# Fitting a minibinder to a DUF296 domain-containing protein

How can a small protein grip a surface that is greasy in one place and charged in the next? This site on a DUF296 domain-containing protein sets a hydrophobic strand and proline-containing loops beside a helix rich in charged residues. A binder has to cover the nonpolar parts without leaving the polar groups short of partners.

The target's sequence: MVLRQGDDVFARLEAVMRDEAIPAAIISGFGFVGKATFGFFDYETKQYRPKTMTDLELTNLTGTLAWKDGEPAPHLHGTAGDDSFRTFGGHLLALEVGRGSLEINVLLIPTRLERAIDPDIGANVLQL

The starting binder, a 64-residue minibinder: SNSDYNIVFTYAGSEEEVIREIEKLFERFEESLGRGMSEEEFQQFLRELRVLLRMLIYLLRQQQ

Predicted structure:
């Protein structure tokens, strides 16, 4: 899967999941970032604290494609560098492709996987 | 979807796992027929069957 500049990675993965009826998948990828929003989970508030960054090179994208309440639920983490070679990473809330491309390998799993909010943690975890 | 993304899938699992998922899908399909199946339900069944068949074909071709 190859995405182009300006593509919304989450929206594209969600569309592919619906159109292809993907039961579940493991993903890996890398490429150019125009805009990324990372989130750090606050266990007290049970909310992500966001941080938006621009013009990065994504060295690692990893995660799962699964379902939540009948809707696509991509869960992605990533690591990216800036033009000073500083490295940032964590949970991704949003990802837009930068100048160039972003490549994603999609490994399909035949069993449908679901996510739900864990009442003790407050995070959206895979239900196995 | 279509070829706009140049999508190439790879597949995890065994032929037996995919066959089991197809069997489960047909069990749900038969139950839905007994209750009356909407057009949306039938289209969803076709999408689910398509992806499982693609997985099965991929796995069978690897045995050659």
């Amino acid at each position: 899967m190859v995405l182009r500049q300006g593509d919304d990675v989450f929206a594209r993965l969600e569309a592919v999941m619906r159109d292809e009826a993907i039961p579940a998948a493991i993903i890996s990828g890398f490429g150019f970032v125009g805009k990324a929003t990372f989130g750090f989970f606050d266990y007290e508030t049970k909310q992500y604290r966001p941080k938006t960054m621009t013009d990065l090179e994504l060295t690692n994208l990893t995660g799962t494609l699964a379902w939540k309440d009948g809707e696509p639920a991509p869960h992605l983490h990533g690591t990216a560098g800036d033009d000073s070679f500083r490295t940032f990473g964590g949970h991704l809330l949003a990802l837009e492709v930068g100048r160039g491309s972003l490549e994603i390998n999609v490994l399909l799993i035949p069993t449908r996987l679901e996510r739900a909010i864990d009442p003790d943690i407050g995070a959206n975890v895979l239900q196995l | 979807s279509n070829s706009d993304y140049n999508i190439v899938f790879t597949y995890a699992g065994s032929e037996e796992e995919v066959i089991r998922e197809i069997e489960k899908l047909f069990e749900r399909f038969e139950e839905s027929l007994g209750r009356g199946m909407s057009e949306e339900e039938f289209q969803q069944f076709l999408r689910e069957l398509r992806v499982l068949l693609r997985m099965l074909i991929y796995l069978l071709r690897q045995q050659q």

All structures and outcomes here are computed predictions, and none is a laboratory measurement. Each trial edits the template, the best design so far, and is ranked against it.

## The binder's periphery

What does G34A, which adds a methyl group in the binder's first helix, do to the ranking? It leaves it about the same, and the template stays. The glycine has no steady contact with the target. The variant cannot be placed with confidence, so its contacts offer no explanation.

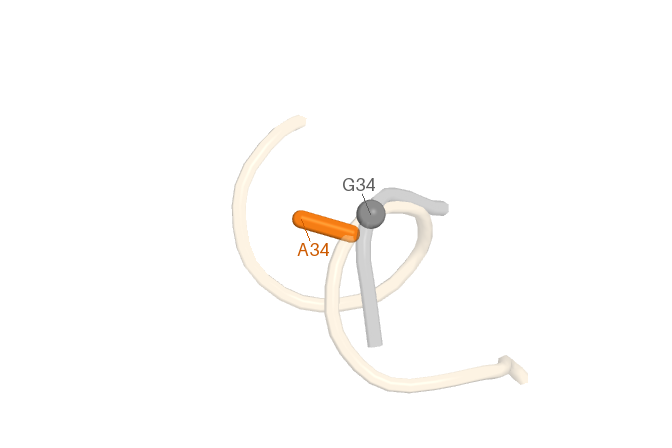
G34A, with no target residue near enough to draw; close-ups show the old side chain in gray, the new one in orange and target residues in blue. Each close-up shows one of several predicted models, with close polar atoms joined by dashes; some don't hold up in repeat predictions, and the text doesn't count them.

How does S1N, at the tip of the binder's opening loop, fare? The rank hardly moves, and the edit is dropped. The serine only grazes target D19, so a polar swap may have little to disturb, although the variant's pose is uncertain.

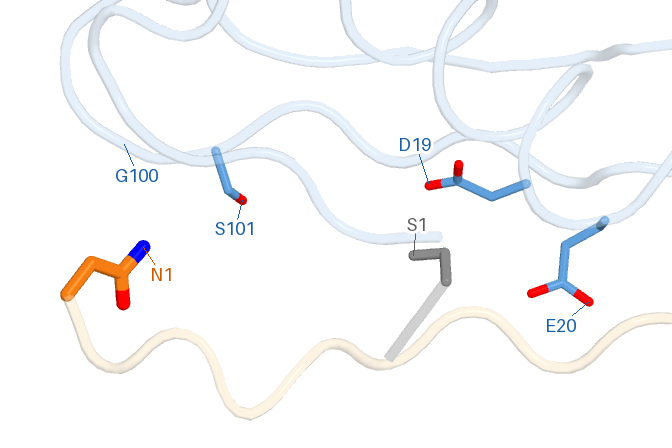
S1N near target D19 and E20, with the variant laid onto the template's pose.

## The opening loop and the second helix

What happens when T10R and A12W put larger side chains along the target's strand? The design ranks lower and is set aside. In the template, binder T10 makes backbone hydrogen bonds with target V106 and L108, while binder A12 pairs with the backbone of target L108 and rests against L107. The variant has no reliable pose. Added bulk may disturb this close pairing, but either edit could be responsible.

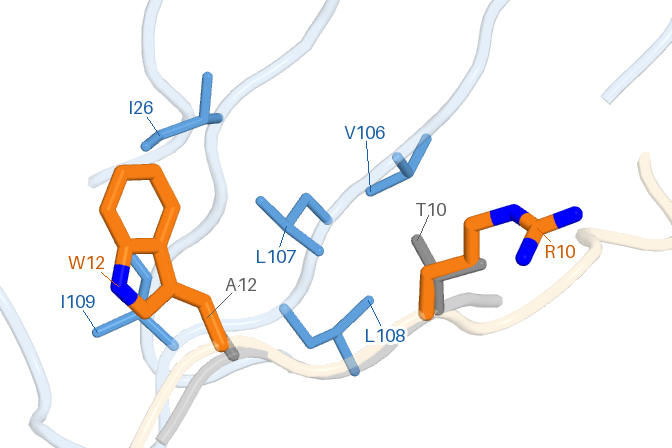
T10R and A12W beside target V106, L107, L108 and I109.

Does I7V in the loop, together with R47D in the second helix, change the picture? This pair ranks lower, so the template holds. Binder I7 lies against target M1 and V16, and binder R47 skims target residues R18 to A21. Valine offers less nonpolar surface, and aspartate could be repelled by target D19 and E20. Both ideas are inferences, since the variant's placement is unsure.

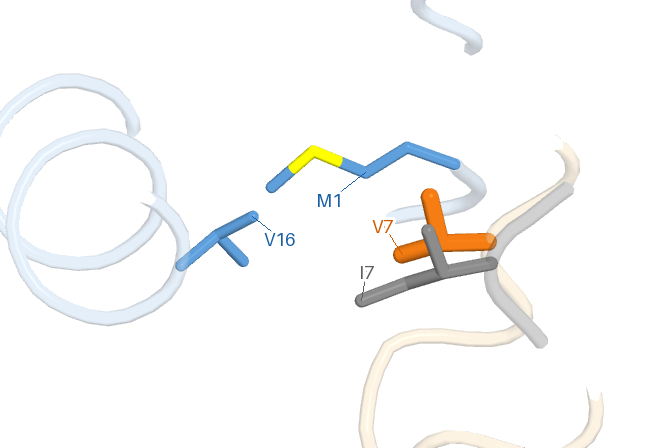
I7V with target M1 and V16.

What comes of E17Q in the first helix and Q44W in the second? The design ranks higher and becomes the template. Binder position 17 brushes target P110 both before and after. At position 44, glutamine scarcely reaches target A21, whereas tryptophan settles against target R18, A21 and W67. Its broad ring can cover both nonpolar side chains and the carbon stem of an arginine, which makes it the likelier contributor, though the edits are not tested apart.

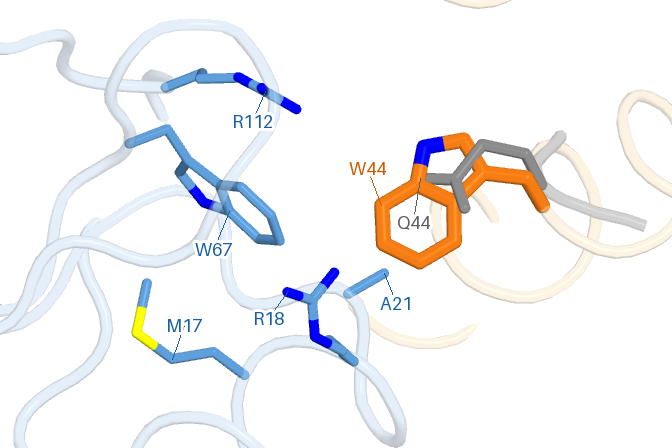
Q44W among target M17, R18, A21, W67 and R112.

How do two hydrophobic swaps in the loop, I7L and Y11V, turn out? Together they rank higher, and both are carried forward. Binder L7 keeps the contact with target V16 and trades M1 for V106, spanning the target's helix and strand. Binder V11 only skims target L107 and L108, where tyrosine had packed against L108. Elsewhere, binder F9 loses target E20 and I22, and binder R50 loses a hydrogen bond to the backbone of target D19. Leucine's shape may outweigh these losses, but the contacts do not settle it.

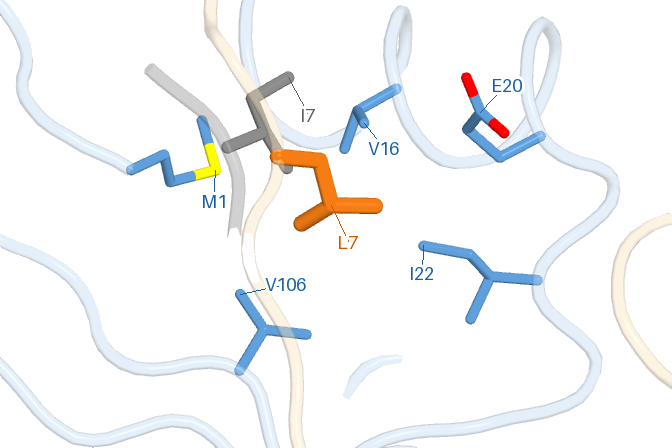
I7L with target M1, V16, E20, I22 and V106.

What if E21T and R47Q remove a charge from each helix? The design ranks far lower, and neither edit is kept. In the template, binder E21 lies against target P110 and T111 and hydrogen-bonds to T111, while binder R47 now hydrogen-bonds to the backbone of target R18. The shorter replacements may fail to reach these partners, though there is no trustworthy pose to check.

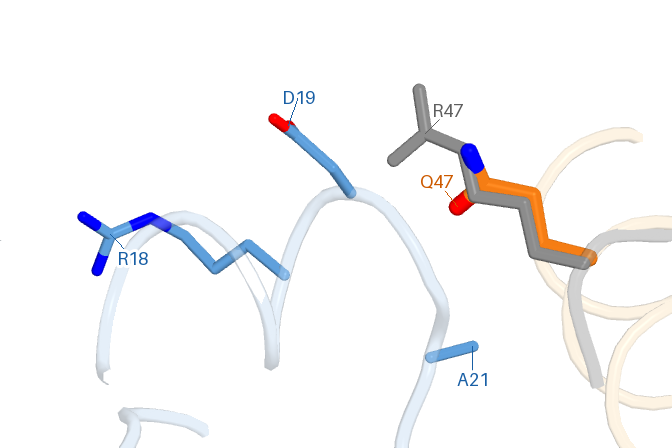
R47Q beside target R18, D19 and A21.

Where do D4L in the loop and V51A in the second helix leave the design? It ranks lower than the template, which stays. Binder position 4 gives up a faint contact with target R12. Binder A51 still grazes target E20 and A21 but no longer reaches P23 or L108. Binder L7 also loses target V16, and binder R50 loses its salt bridge to target E20. One reading is that alanine leaves a gap that loosens the surrounding interface.

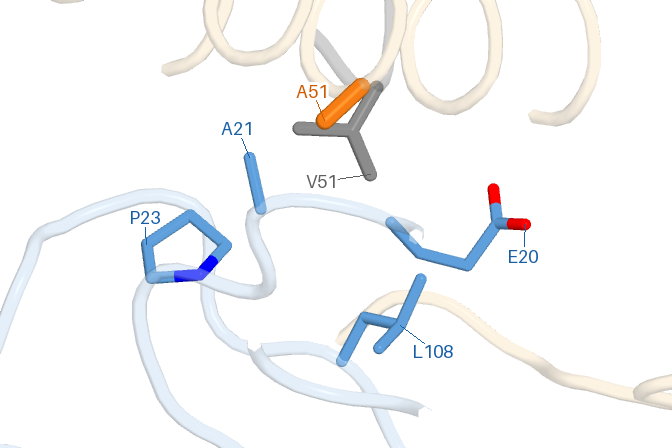
V51A facing target E20, A21, P23 and L108.

And when V51A comes with R47Y instead? That design ranks far lower and is discarded. Tyrosine removes a positive charge near the target's acidic residues and may forfeit the hydrogen bond to target R18, while alanine again shrinks position 51. With the variant's position unresolved, the share of each edit is unknown.

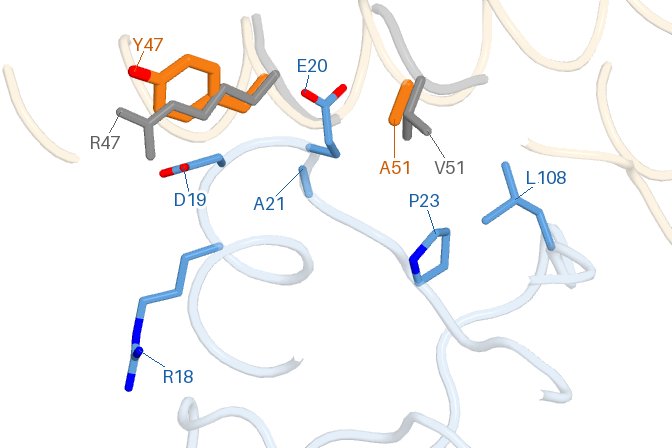
R47Y and V51A with target R18 to A21, P23 and L108.

What is the effect of two serines in the loop, L7S and V11S? The pair ranks far lower, leaving the template unchanged. Binder L7 had packed against target V16 and V106, and binder V11 had lightly touched target L107 and L108. No dependable pose emerges, but a small polar side chain is probably a poor cover for such greasy residues.

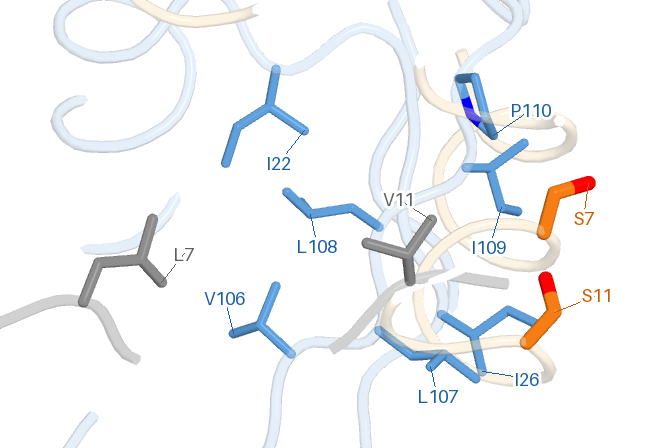
L7S and V11S near target I22, V106, L107 and L108, with the variant laid onto the template's pose.

What does a single extra carbon do in V51I? The edit ranks higher and joins the template. Valine only brushed target E20, A21, P23 and L108, whereas isoleucine packs against E20 and L108. Binder L7 loses its contact with target V16 along the way. Because the edit comes alone, the gain is its own, plausibly from filling space that valine and alanine leave open.

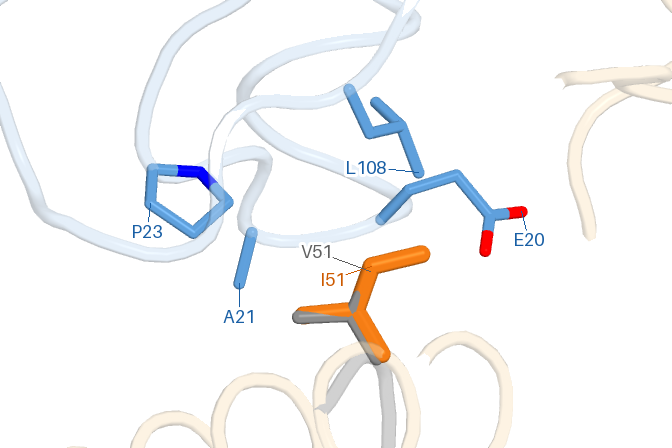
V51I facing target E20, A21, P23 and L108.

## The strand pairing and the tryptophan patch

How does the design respond to T10E in the loop and E27R in the first helix? It ranks higher, and the template takes both edits. Binder E10 makes the same backbone hydrogen bonds to target V106 and L108 as threonine did, and binder position 27 has no lasting target contact in either form. The contacts do not explain this gain.

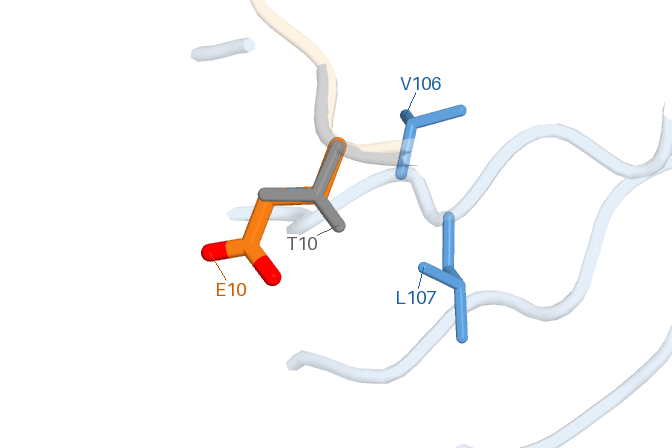
T10E beside target V106 and L107.

What follows when E10T and W44Q restore two starting residues? The result ranks lower, so E10 and W44 stay. The backbone pairing at binder position 10 is unchanged, but glutamine exchanges the packing against target R18, A21 and W67 for a slight touch on A21. This again suggests that the tryptophan is useful, although position 10 may contribute too.

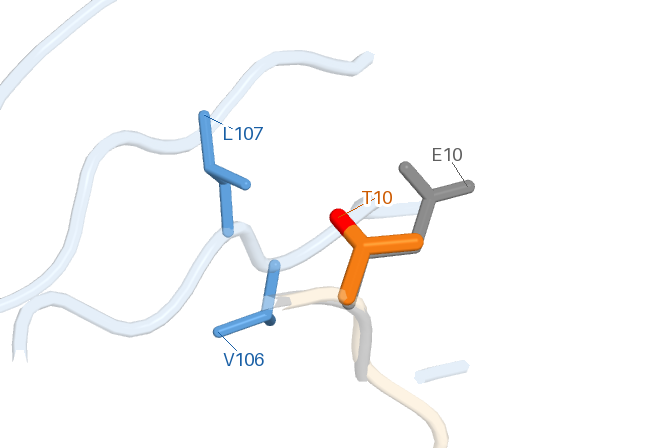
E10T beside target V106 and L107.

## Around the target's prolines and along the binder's loop

What becomes of the design with R47T and M55L in the second helix? It ranks far lower, and the template stands. Binder M55 lies across target P23, L108 and P110, while binder R47 at this stage only skirts target residues R18 to A21. Branched leucine may not fit where flexible methionine does, and threonine is less at home in a helix than arginine. The pose is too uncertain to decide between these.

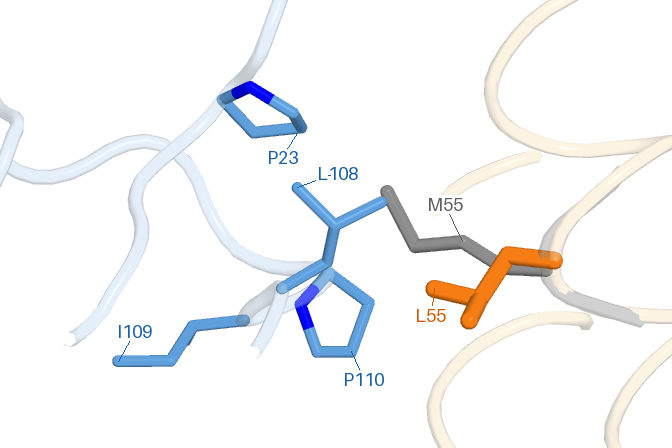
M55L near target P23, L108, I109 and P110, with the variant laid onto the template's pose.

Does S1N, now joined by L33K in the first helix, make a difference? The ranking is essentially level, and the edits are not adopted. Neither position holds a steady target contact before or after. Binder L7 picks up a contact with target I22, to no evident benefit.

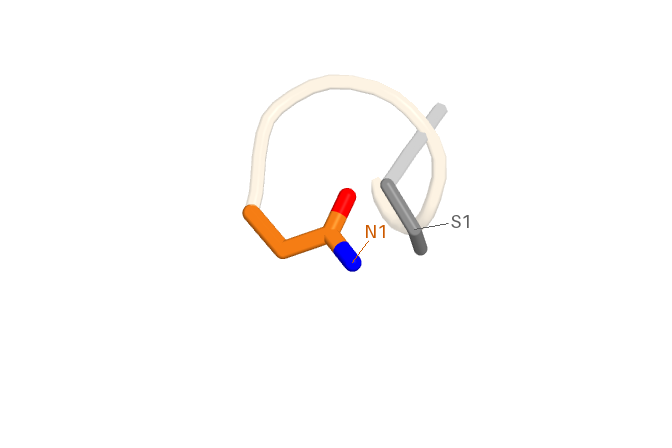
S1N, with the old binder laid onto the new pose and no target residue near enough to draw.

How does V18Q, in the first helix, compare with the template? It ranks far lower, so valine remains. Binder V18 sits against the nonpolar ring of target P110. The variant cannot be reliably positioned, but a longer side chain ending in an amide is likely a poor match for that ring.

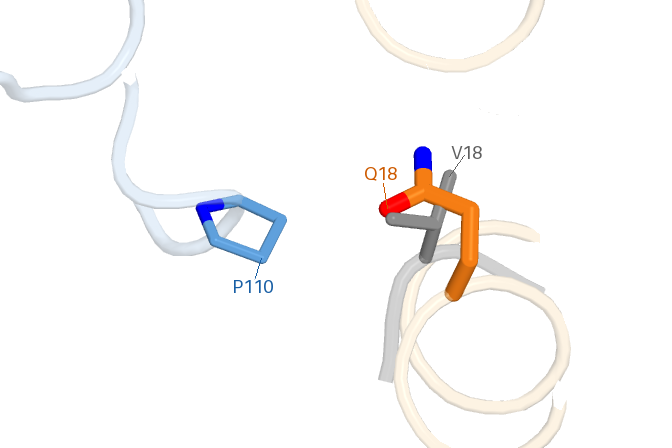
V18Q next to target P110.

What do L7I and E10F bring to the loop? They rank far lower and are left behind. Binder L7 now packs against target V16, E20 and V106, whereas isoleucine meets target M1 and V16. Binder F10 keeps the backbone pairing and adds a contact with target L107, so a new contact does not guarantee a gain. The cost may lie in position 7 losing target V106, in the removal of the glutamate, or in both.

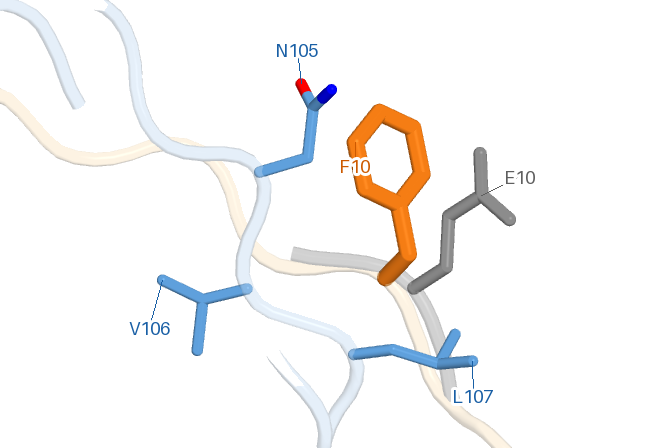
E10F beside target N105, V106 and L107.

What about a large ring and a charge in the loop, L7W and F9E? This design ranks far lower, and the template is retained. Binder L7 and F9 both lean on target V106, and F9 also covers target L108. The variant's placement is doubtful, but tryptophan may be too bulky, and burying a glutamate against nonpolar residues is generally costly.

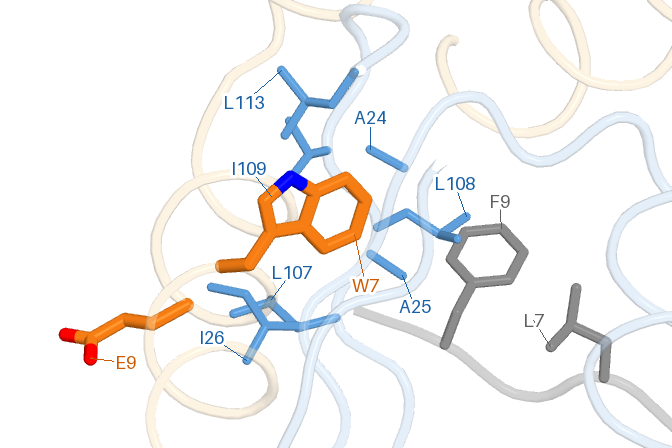
L7W and F9E near target I26, L107, L108 and I109, with the variant laid onto the template's pose.

## The whole interface

The best design is the template that emerges from T10E and E27R. It carries I7L, T10E, Y11V, E17Q, E27R, Q44W and V51I, ranks far higher than the start, and has a confidently predicted interface.

Its sequence: SNSDYNLVFEVAGSEEQVIREIEKLFRRFEESLGRGMSEEEFQWFLRELRILLRMLIYLLRQQQ

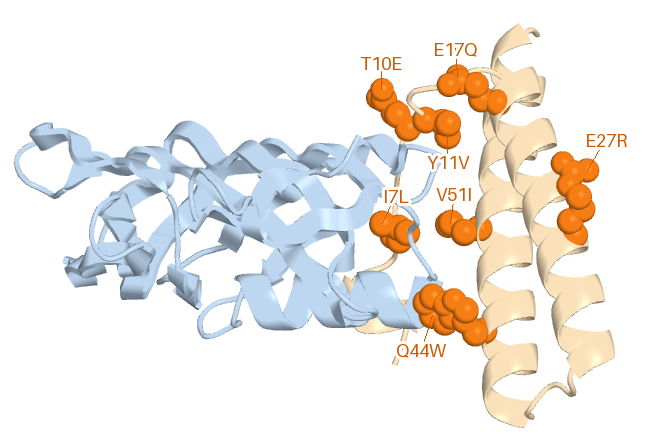
The final complex, with the target in pale blue, the binder in pale orange and the side chains that differ from the start as orange spheres.

The predictions favor a binder that pairs its backbone with target V106 and L108 through positions 10 and 12, then surrounds that strand with well-fitted nonpolar side chains. Single edits give the clearest evidence: isoleucine at binder position 51 against target L108, and valine at 18 against target P110. Paired edits suggest leucine at 7, phenylalanine at 9, a small residue at 12, methionine at 55 and tryptophan at 44, the last reaching target R18, A21 and W67.

Polar groups complete the modelled interface. Binder E21 hydrogen-bonds to target T111. Binder Y5 hydrogen-bonds to target D19, and binder R50 and R54 form salt bridges with target E20, though no trial tests these three. Every design that replaces binder R47 ranks lower, always with a second edit alongside.

The predictions disfavor designs that put polar residues at binder positions 7, 9 or 18, shrink position 51, or crowd the strand pairing with bulky side chains.